# Side-chain replacements in a minibinder against a helix-turn-helix protein

The target is a helix-turn-helix protein from Bacillota, and the sequence used here may be one domain of it.

Target sequence: MNRIDVIRLKKGLSYGFIAKEAGLTPAYICYLAKGKRTNPSLEAMQKISSALGERVERVFKLNEEREVS

The starting design is a helical minibinder of 76 residues: HLHFKTDMTKKKAIEIATKYLRAEQAIKRDGPRMSGKTLSTYRSLMERYFDMLLEALSDDETIELIEQVAAEMAAQ

Co-folded model of the target and the binder:
Amino acid sequence: MNRIDVIRLKKGLSYGFIAKEAGLTPAYICYLAKGKRTNPSLEAMQKISSALGERVERVFKLNEEREVS
Amino acid sequence: HLHFKTDMTKKKAIEIATKYLRAEQAIKRDGPRMSGKTLSTYRSLMERYFDMLLEALSDDETIELIEQVAAEMAAQ
């Protein structure tokens, strides 16, 4: 489960603000935050995380098993 | 089956969703050729309209309304 809602509510950010900053739509951000959409692209995850002012791995838990290449 | 939290009418909500979708369509159609200023204006409009719907409806109902209006617009 991503942390979009947790982070945005703590920082007082709207879905519209995040979408504007990320170059995505408010509807898409809302769907992702609610878990109604899955598998966002890496680019989308990076843009959303940047709009939230957080690292991508904190927002989307990409390193749930620790990132190792 | 919308449950309005405010006295916003269904007609008004459809109008706002339509304006939201027209802005989205304009970006999709012409976005690669838009100036940064024009693009920012359209994105600000989308933000404003989506927030207006969220004041009157739940998150799920806002998305449902937008999807319903989008389907009706595509059928035209």
């Amino acid at each position: 489960m991503n942390r979009i809602d947790v982070i945005r509510l703590k920082k007082g950010l709207s879905y519209g603000f995040i979408a504007k900053e990320a170059g995505l739509t408010p509807a898409y951000i809302c769907y992702l935050a609610k878990g109604k959409r899955t598998n966002p692209s890496l680019e989308a995850m990076q843009k959303i995380s940047s709009a939230l002012g957080e690292r991508v791995e904190r927002v989307f838990k990409l390193n749930e098993e620790r990132e190792v290449s | 089956h919308l449950h309005f939290k405010t006295d916003m009418t269904k007609k008004k909500a459809i109008e706002i969703a339509t304006k939201y979708l027209r802005a989205e369509q304009a970006i999709k159609r012409d976005g690669p050729r838009m100036s940064g200023k024009t693009l920012s204006t359209y994105r600000s409009l989308m933000e404003r309209y989506f927030d207006m719907l969220l004041e009157a409806l739940s998150d799920d109902e806002t998305i449902e309304l937008i999807e319903q209006v989008a389907a009706e617009m595509a059928a035209q």

The site on the target combines helical residues, among them Y15, G16, K20, P26, A27, C30, Y31 and K34, with the loop residues S14, G23, T25 and K36. All structures and binding outcomes described here are computed predictions, and none comes from an experiment.

In the starting model, binder helix 1 meets the target's T25 to A27 through Y20 and E24. Helix 2 presents R43, S44, M46, E47, F50 and L54 to a surface that includes target Y15, G16, K20 and P26. Helix 3 brings D59, D60, I63 and E67 to the region from target A27 to K36. Each variant is made from, and compared with, the best design so far, called the baseline. All replacements are in the binder.

1. I63F gives a far poorer predicted binder than the starting design. The isoleucine, on helix 3, rests against target A27, C30 and Y31, a largely nonpolar patch. Phenylalanine is also nonpolar, but its ring is bigger and rigid, and may not fit the space. That is an inference, since the variant has no reliable modelled position on the target. The baseline keeps I63.

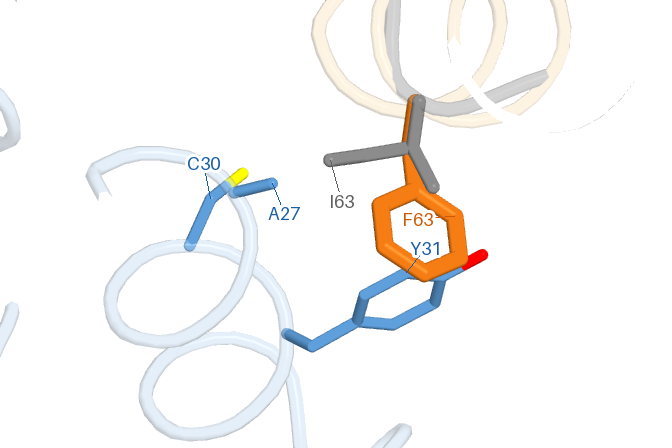
I63F overlaid on the baseline's pose, with the old side chain in gray, the new one in orange, and target A27, C30 and Y31 in blue. Dashes in these pictures mark polar contacts in a single prediction; only those that persist from model to model count as bonds in the text.

2. E47W ranks lower than the baseline and is set aside. The glutamate on helix 2 lies against target G16, which has no side chain and so lets a partner come close to the backbone. Tryptophan may be too bulky for so close an approach, although the variant's placement is too uncertain to show a clash.

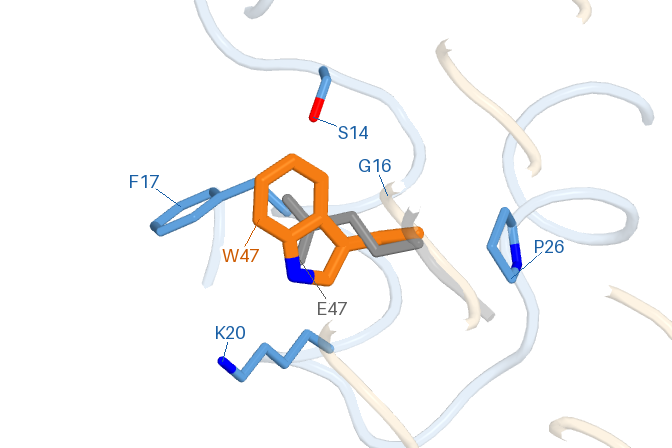
E47W beside target S14, G16, F17, K20 and P26.

3. F50R brings a large predicted loss. From helix 2, the phenylalanine nestles among target Y15, P26, A27 and C30 in the middle of the site. No dependable complex emerges with arginine. A likely reason is that it takes away a broad hydrophobic face and puts a charge where little can compensate for the loss of surrounding water. F50 stays.

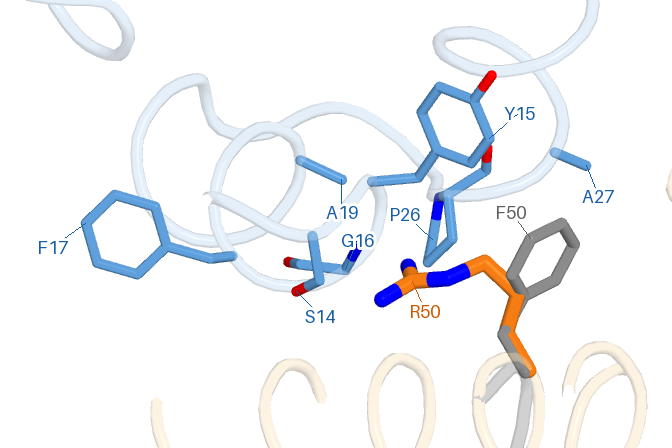
F50R superimposed on the baseline's pose, with target residues including Y15, G16, P26 and A27.

4. With E24G, the design ranks far lower. The glutamate on helix 1 leans on the target's loop residue T25, and the glycine variant cannot be placed with confidence. Glycine has no side chain to supply that contact, and its flexibility tends to destabilize helices. Either effect could contribute, and the replacement is dropped.

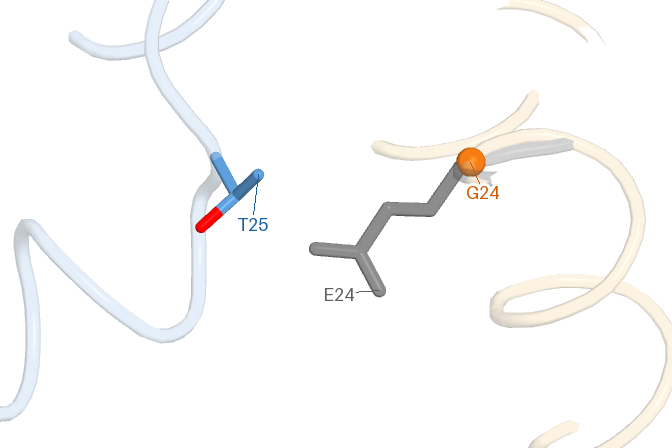
E24G laid over the baseline's pose, next to target T25.

5. E24Y is a far poorer predicted binder as well, so E24 remains. Tyrosine has ample surface to offer target T25 in place of the glutamate, yet it yields no trustworthy arrangement. A missing side chain therefore cannot explain both results here. Glutamate's charge, shape or tendency to form helices may matter, but its contact with T25 does not settle which.

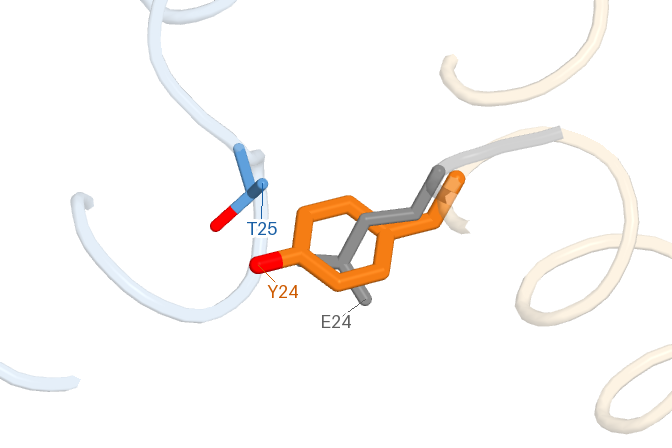
E24Y and the neighboring target residue T25.

6. R43I produces a predicted loss and is not kept. The arginine on helix 2 lies along target K20 and G23, a reminder that a long charged side chain can also serve as a packing surface. Isoleucine is shorter and branches near the backbone, so it may lack the reach. Its own contacts cannot be read from the uncertain model.

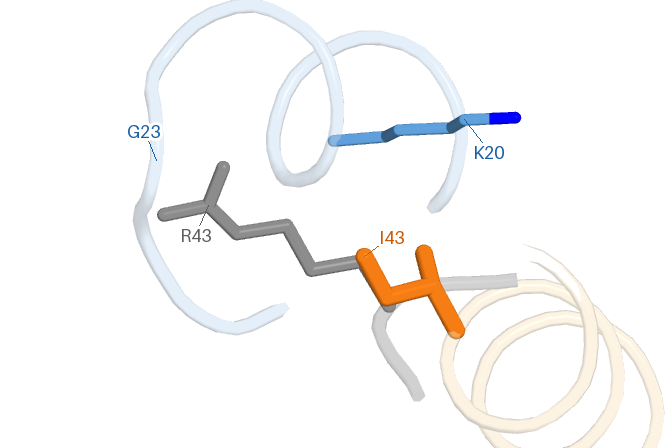
R43I with target K20 and G23.

7. D51T ranks lower, and the baseline retains its aspartate. D51, on helix 2, only grazes target S14 and G16, while the threonine variant has no well-defined position on the target. Such faint contacts do not explain the loss. One possibility is that threonine, branched at its first side-chain carbon, sits less comfortably in the helix.

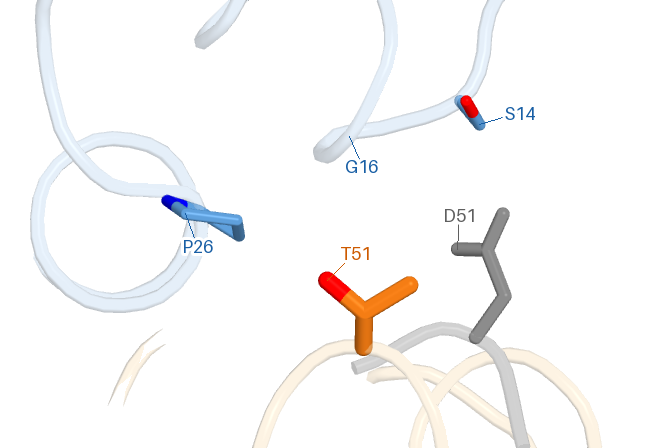
D51T near target S14, G16 and P26.

8. E47M leaves the ranking about where it is. Methionine lies against target G16 just as glutamate does. The two are similar in length but differ in charge, which suggests that the negative charge makes little net contribution here. With no clear gain, E47 stays in the baseline.

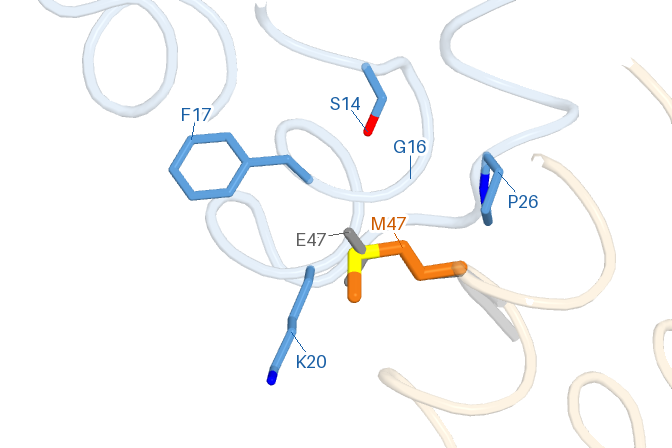
E47M facing target S14, G16, F17, K20 and P26.

9. Y20F makes a poorer predicted binder. The tyrosine on helix 1 sits against target P26 and forms a hydrogen bond to the backbone of target A27. Phenylalanine keeps the ring but lacks the hydroxyl, and the modelled complex becomes unreliable. Because the chemical change is so small, the result points to a useful role for that hydrogen bond. Y20 is retained.

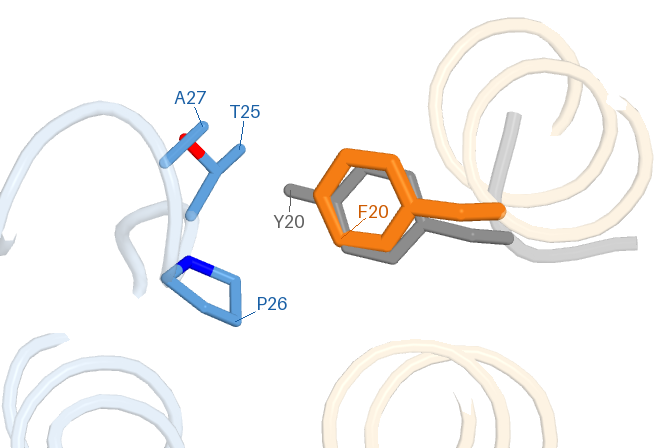
Y20F alongside target T25, P26 and A27.

10. D51N ranks about level with the baseline and is not adopted. Aspartate brushes target S14 and G16, and asparagine brushes only S14. Asparagine has nearly the shape of aspartate without its charge, so the contrast with D51T suggests that shape matters more than charge at this position in the starting design.

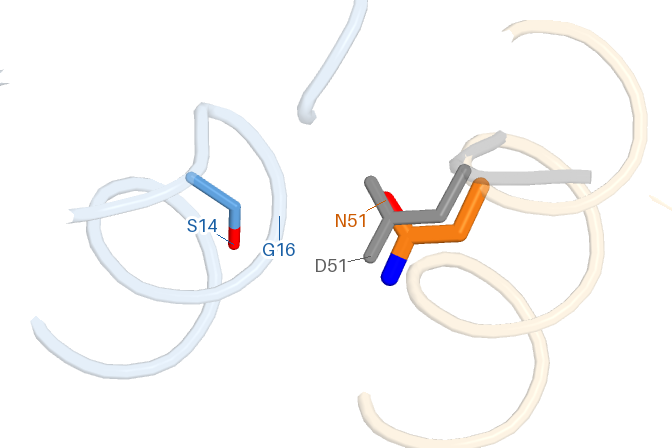
D51N with target S14 and G16.

11. E67W results in a large predicted loss. On helix 3, the glutamate both touches target Y31 and forms a hydrogen bond with it, and a carboxylate is a good acceptor for a tyrosine hydroxyl. Tryptophan cannot accept that bond in the same way and needs much more room. Both may count against it, though the variant gives no reliable structure to inspect. E67 stays.

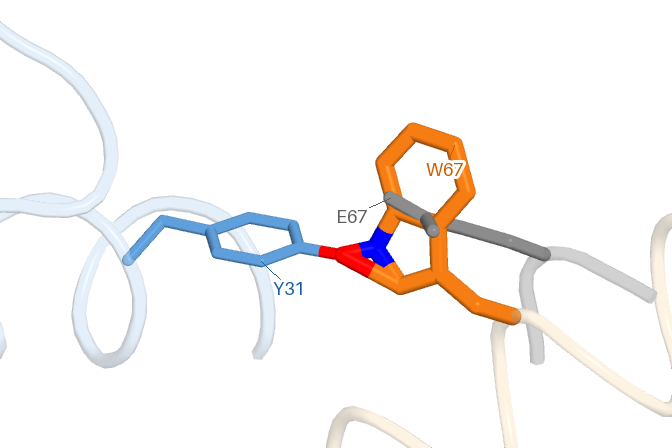
E67W next to target Y31.

12. D59S makes no appreciable difference to the ranking. The aspartate on helix 3 contacts target C30 and K34 and forms a salt bridge with the lysine, whereas serine only skims target Y15, C30 and K34. The salt bridge seems to be worth little overall, as is common when both charges can interact with water instead. The starting design remains the baseline.

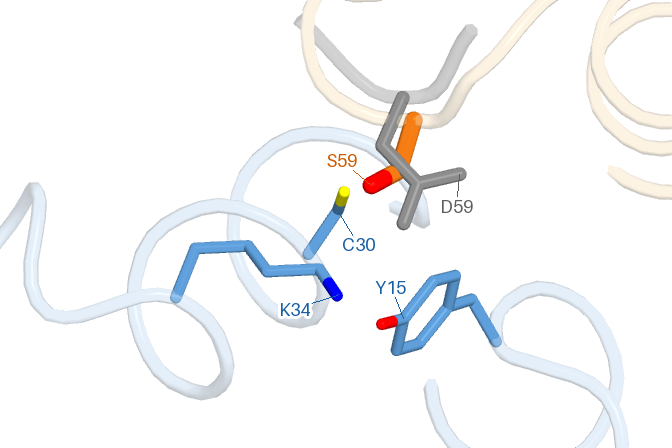
D59S among target Y15, C30 and K34.

13. E47A is a better predicted binder and becomes the baseline. Alanine still rests on target G16, and the contact changes appear elsewhere. Binder D51 gains hydrogen bonds to target S14 and the backbone of G16. Meanwhile, binder E24 loses its contact with target T25, and binder S44 loses its hydrogen bond to target K20. A plausible reading is that a small, helix-friendly side chain lets helix 2 settle differently against the glycine. This fits the whole series at position 47, where tryptophan ranks lower than glutamate, methionine about level and alanine higher.

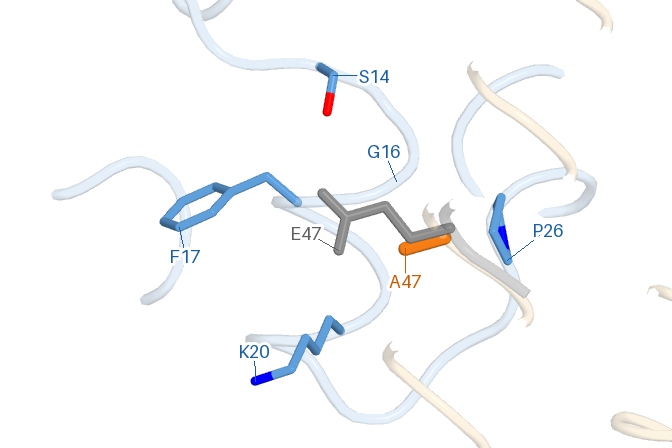
E47A opposite target S14, G16, F17, K20 and P26.

14. I63F, now on the baseline carrying A47, again ranks far lower and is discarded. This time the contacts can be read: phenylalanine keeps isoleucine's partners, target A27, C30 and Y31, and also reaches K36. However, binder M46 on helix 2 loses its contact with target P26. The larger ring may be accommodated at the expense of the fit nearby, so touching more of the target need not improve a design.

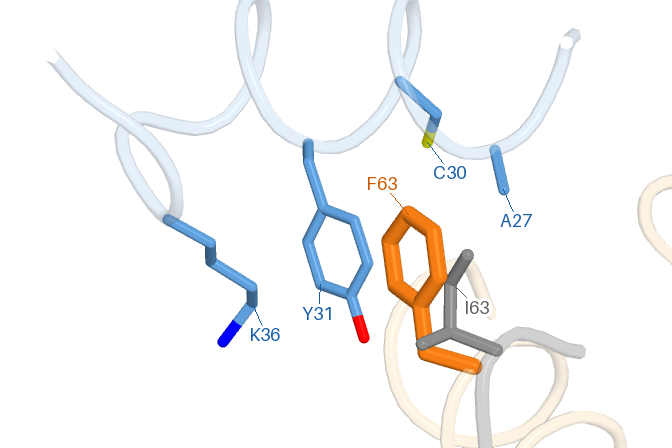
I63F with target A27, C30, Y31 and K36.

15. Y20N causes a large predicted loss, leaving the baseline unchanged. Asparagine can form hydrogen bonds, but it is much shorter than tyrosine and has no ring. It probably can neither cover target P26 nor reach the backbone of A27 as tyrosine does. The variant has no convincing placement in which to check this.

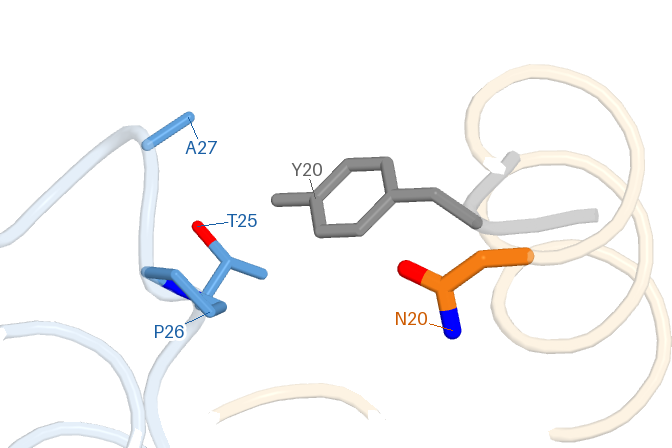
Y20N overlaid on the baseline's pose, near target T25, P26 and A27.

16. D59S, made this time in the presence of A47, ranks higher and is carried forward. In the baseline, the aspartate lies against target K34 and forms a salt bridge with it. Serine makes a hydrogen bond to that lysine instead, whereas in variant 12 it only skims the surface. A small neutral group may hold this polar contact at a lower cost in shed water, provided it is positioned well. The two D59S variants differ only at position 47, so the value of this replacement appears to depend on a residue in another helix.

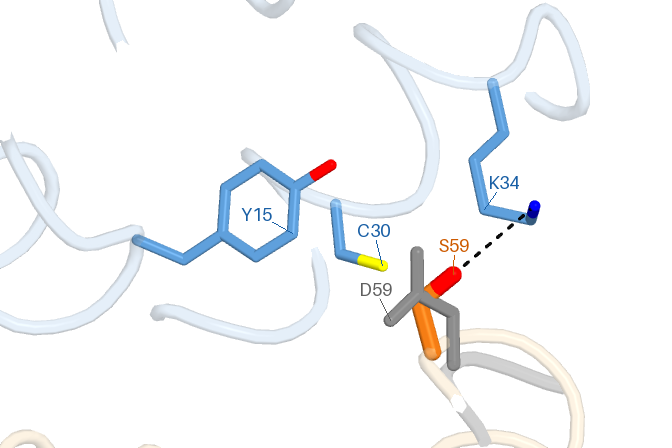
D59S beside target Y15, C30 and K34.

17. I63L gives a predicted gain and joins A47 and S59 in the baseline. Leucine touches the same target residues as isoleucine, A27, C30 and Y31, so the contacts alone do not explain the improvement. The two side chains are the same size, but leucine branches farther from the backbone and generally suits helices better. Taken with both I63F results, this suggests a patch that favors moderate hydrophobic bulk and is sensitive to shape.

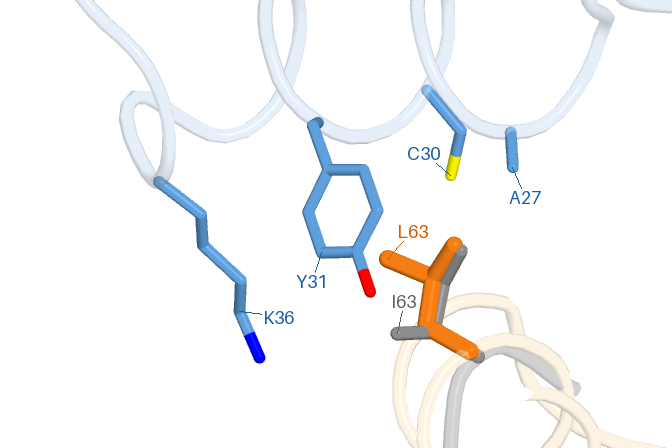
I63L against target A27, C30, Y31 and K36.

18. Y20Q is a far poorer predicted binder, and the baseline keeps its tyrosine. Glutamine is longer than asparagine, but it too leaves the binder without a reliable position. Its flexible amide seems a poor substitute for a ring that lies on target P26 while holding a hydroxyl toward the backbone of A27. Phenylalanine offers only the ring, and the amides only a polar group, which may be why each ranks below tyrosine.

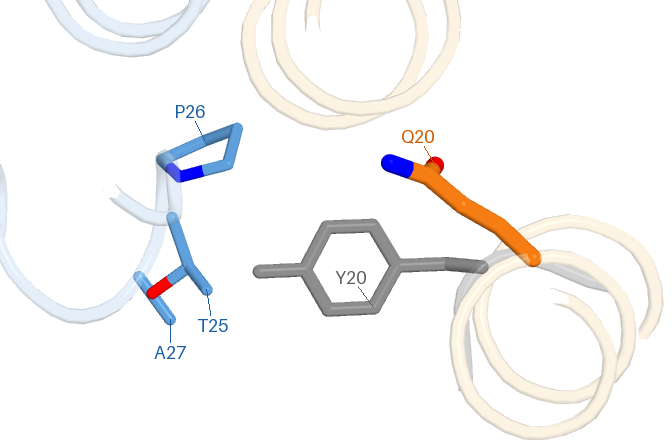
Y20Q with target T25, P26 and A27.

The best design overall is variant 17, which carries E47A, D59S and I63L. It ranks far higher than the starting design, and its interface is predicted with confidence.

Final sequence: HLHFKTDMTKKKAIEIATKYLRAEQAIKRDGPRMSGKTLSTYRSLMARYFDMLLEALSSDETLELIEQVAAEMAAQ

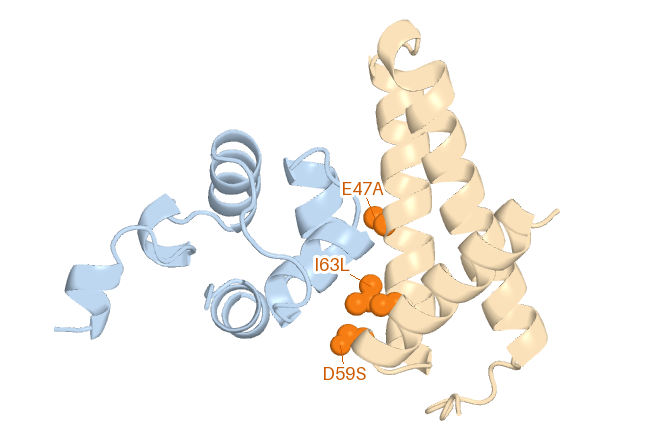
The whole final complex, with the target in pale blue, the binder in pale orange, and the side chains changed by E47A, D59S and I63L as orange spheres.

Against this target, the predictions favor a hydrophobic center with closely fitted side chains. Binder F50 covers target Y15, P26, A27 and C30, and leucine is the best of the residues tried at position 63, against target A27, C30 and Y31. Binder M46 and L54 extend this surface over target T25, P26 and Y15, though neither is varied here. Position 20 favors tyrosine, apparently for both its ring and its hydroxyl, and position 47 favors a small residue, alanine, opposite target G16.

Around that center, the favored design places polar partners: binder D51 for target S14 and the G16 backbone, S59 for target K34 when A47 is present, and E67 for target Y31. Binder D60, also unvaried, forms a salt bridge with target K36. The predictions support keeping binder R43 beside target G23. They also favor E24 over glycine or tyrosine in the starting design, although its contact is absent from the final model. They disfavor bulky aromatic rings at binder positions 47, 63 and 67, arginine at 50, isoleucine at 43, threonine at 51, and every replacement tried for Y20.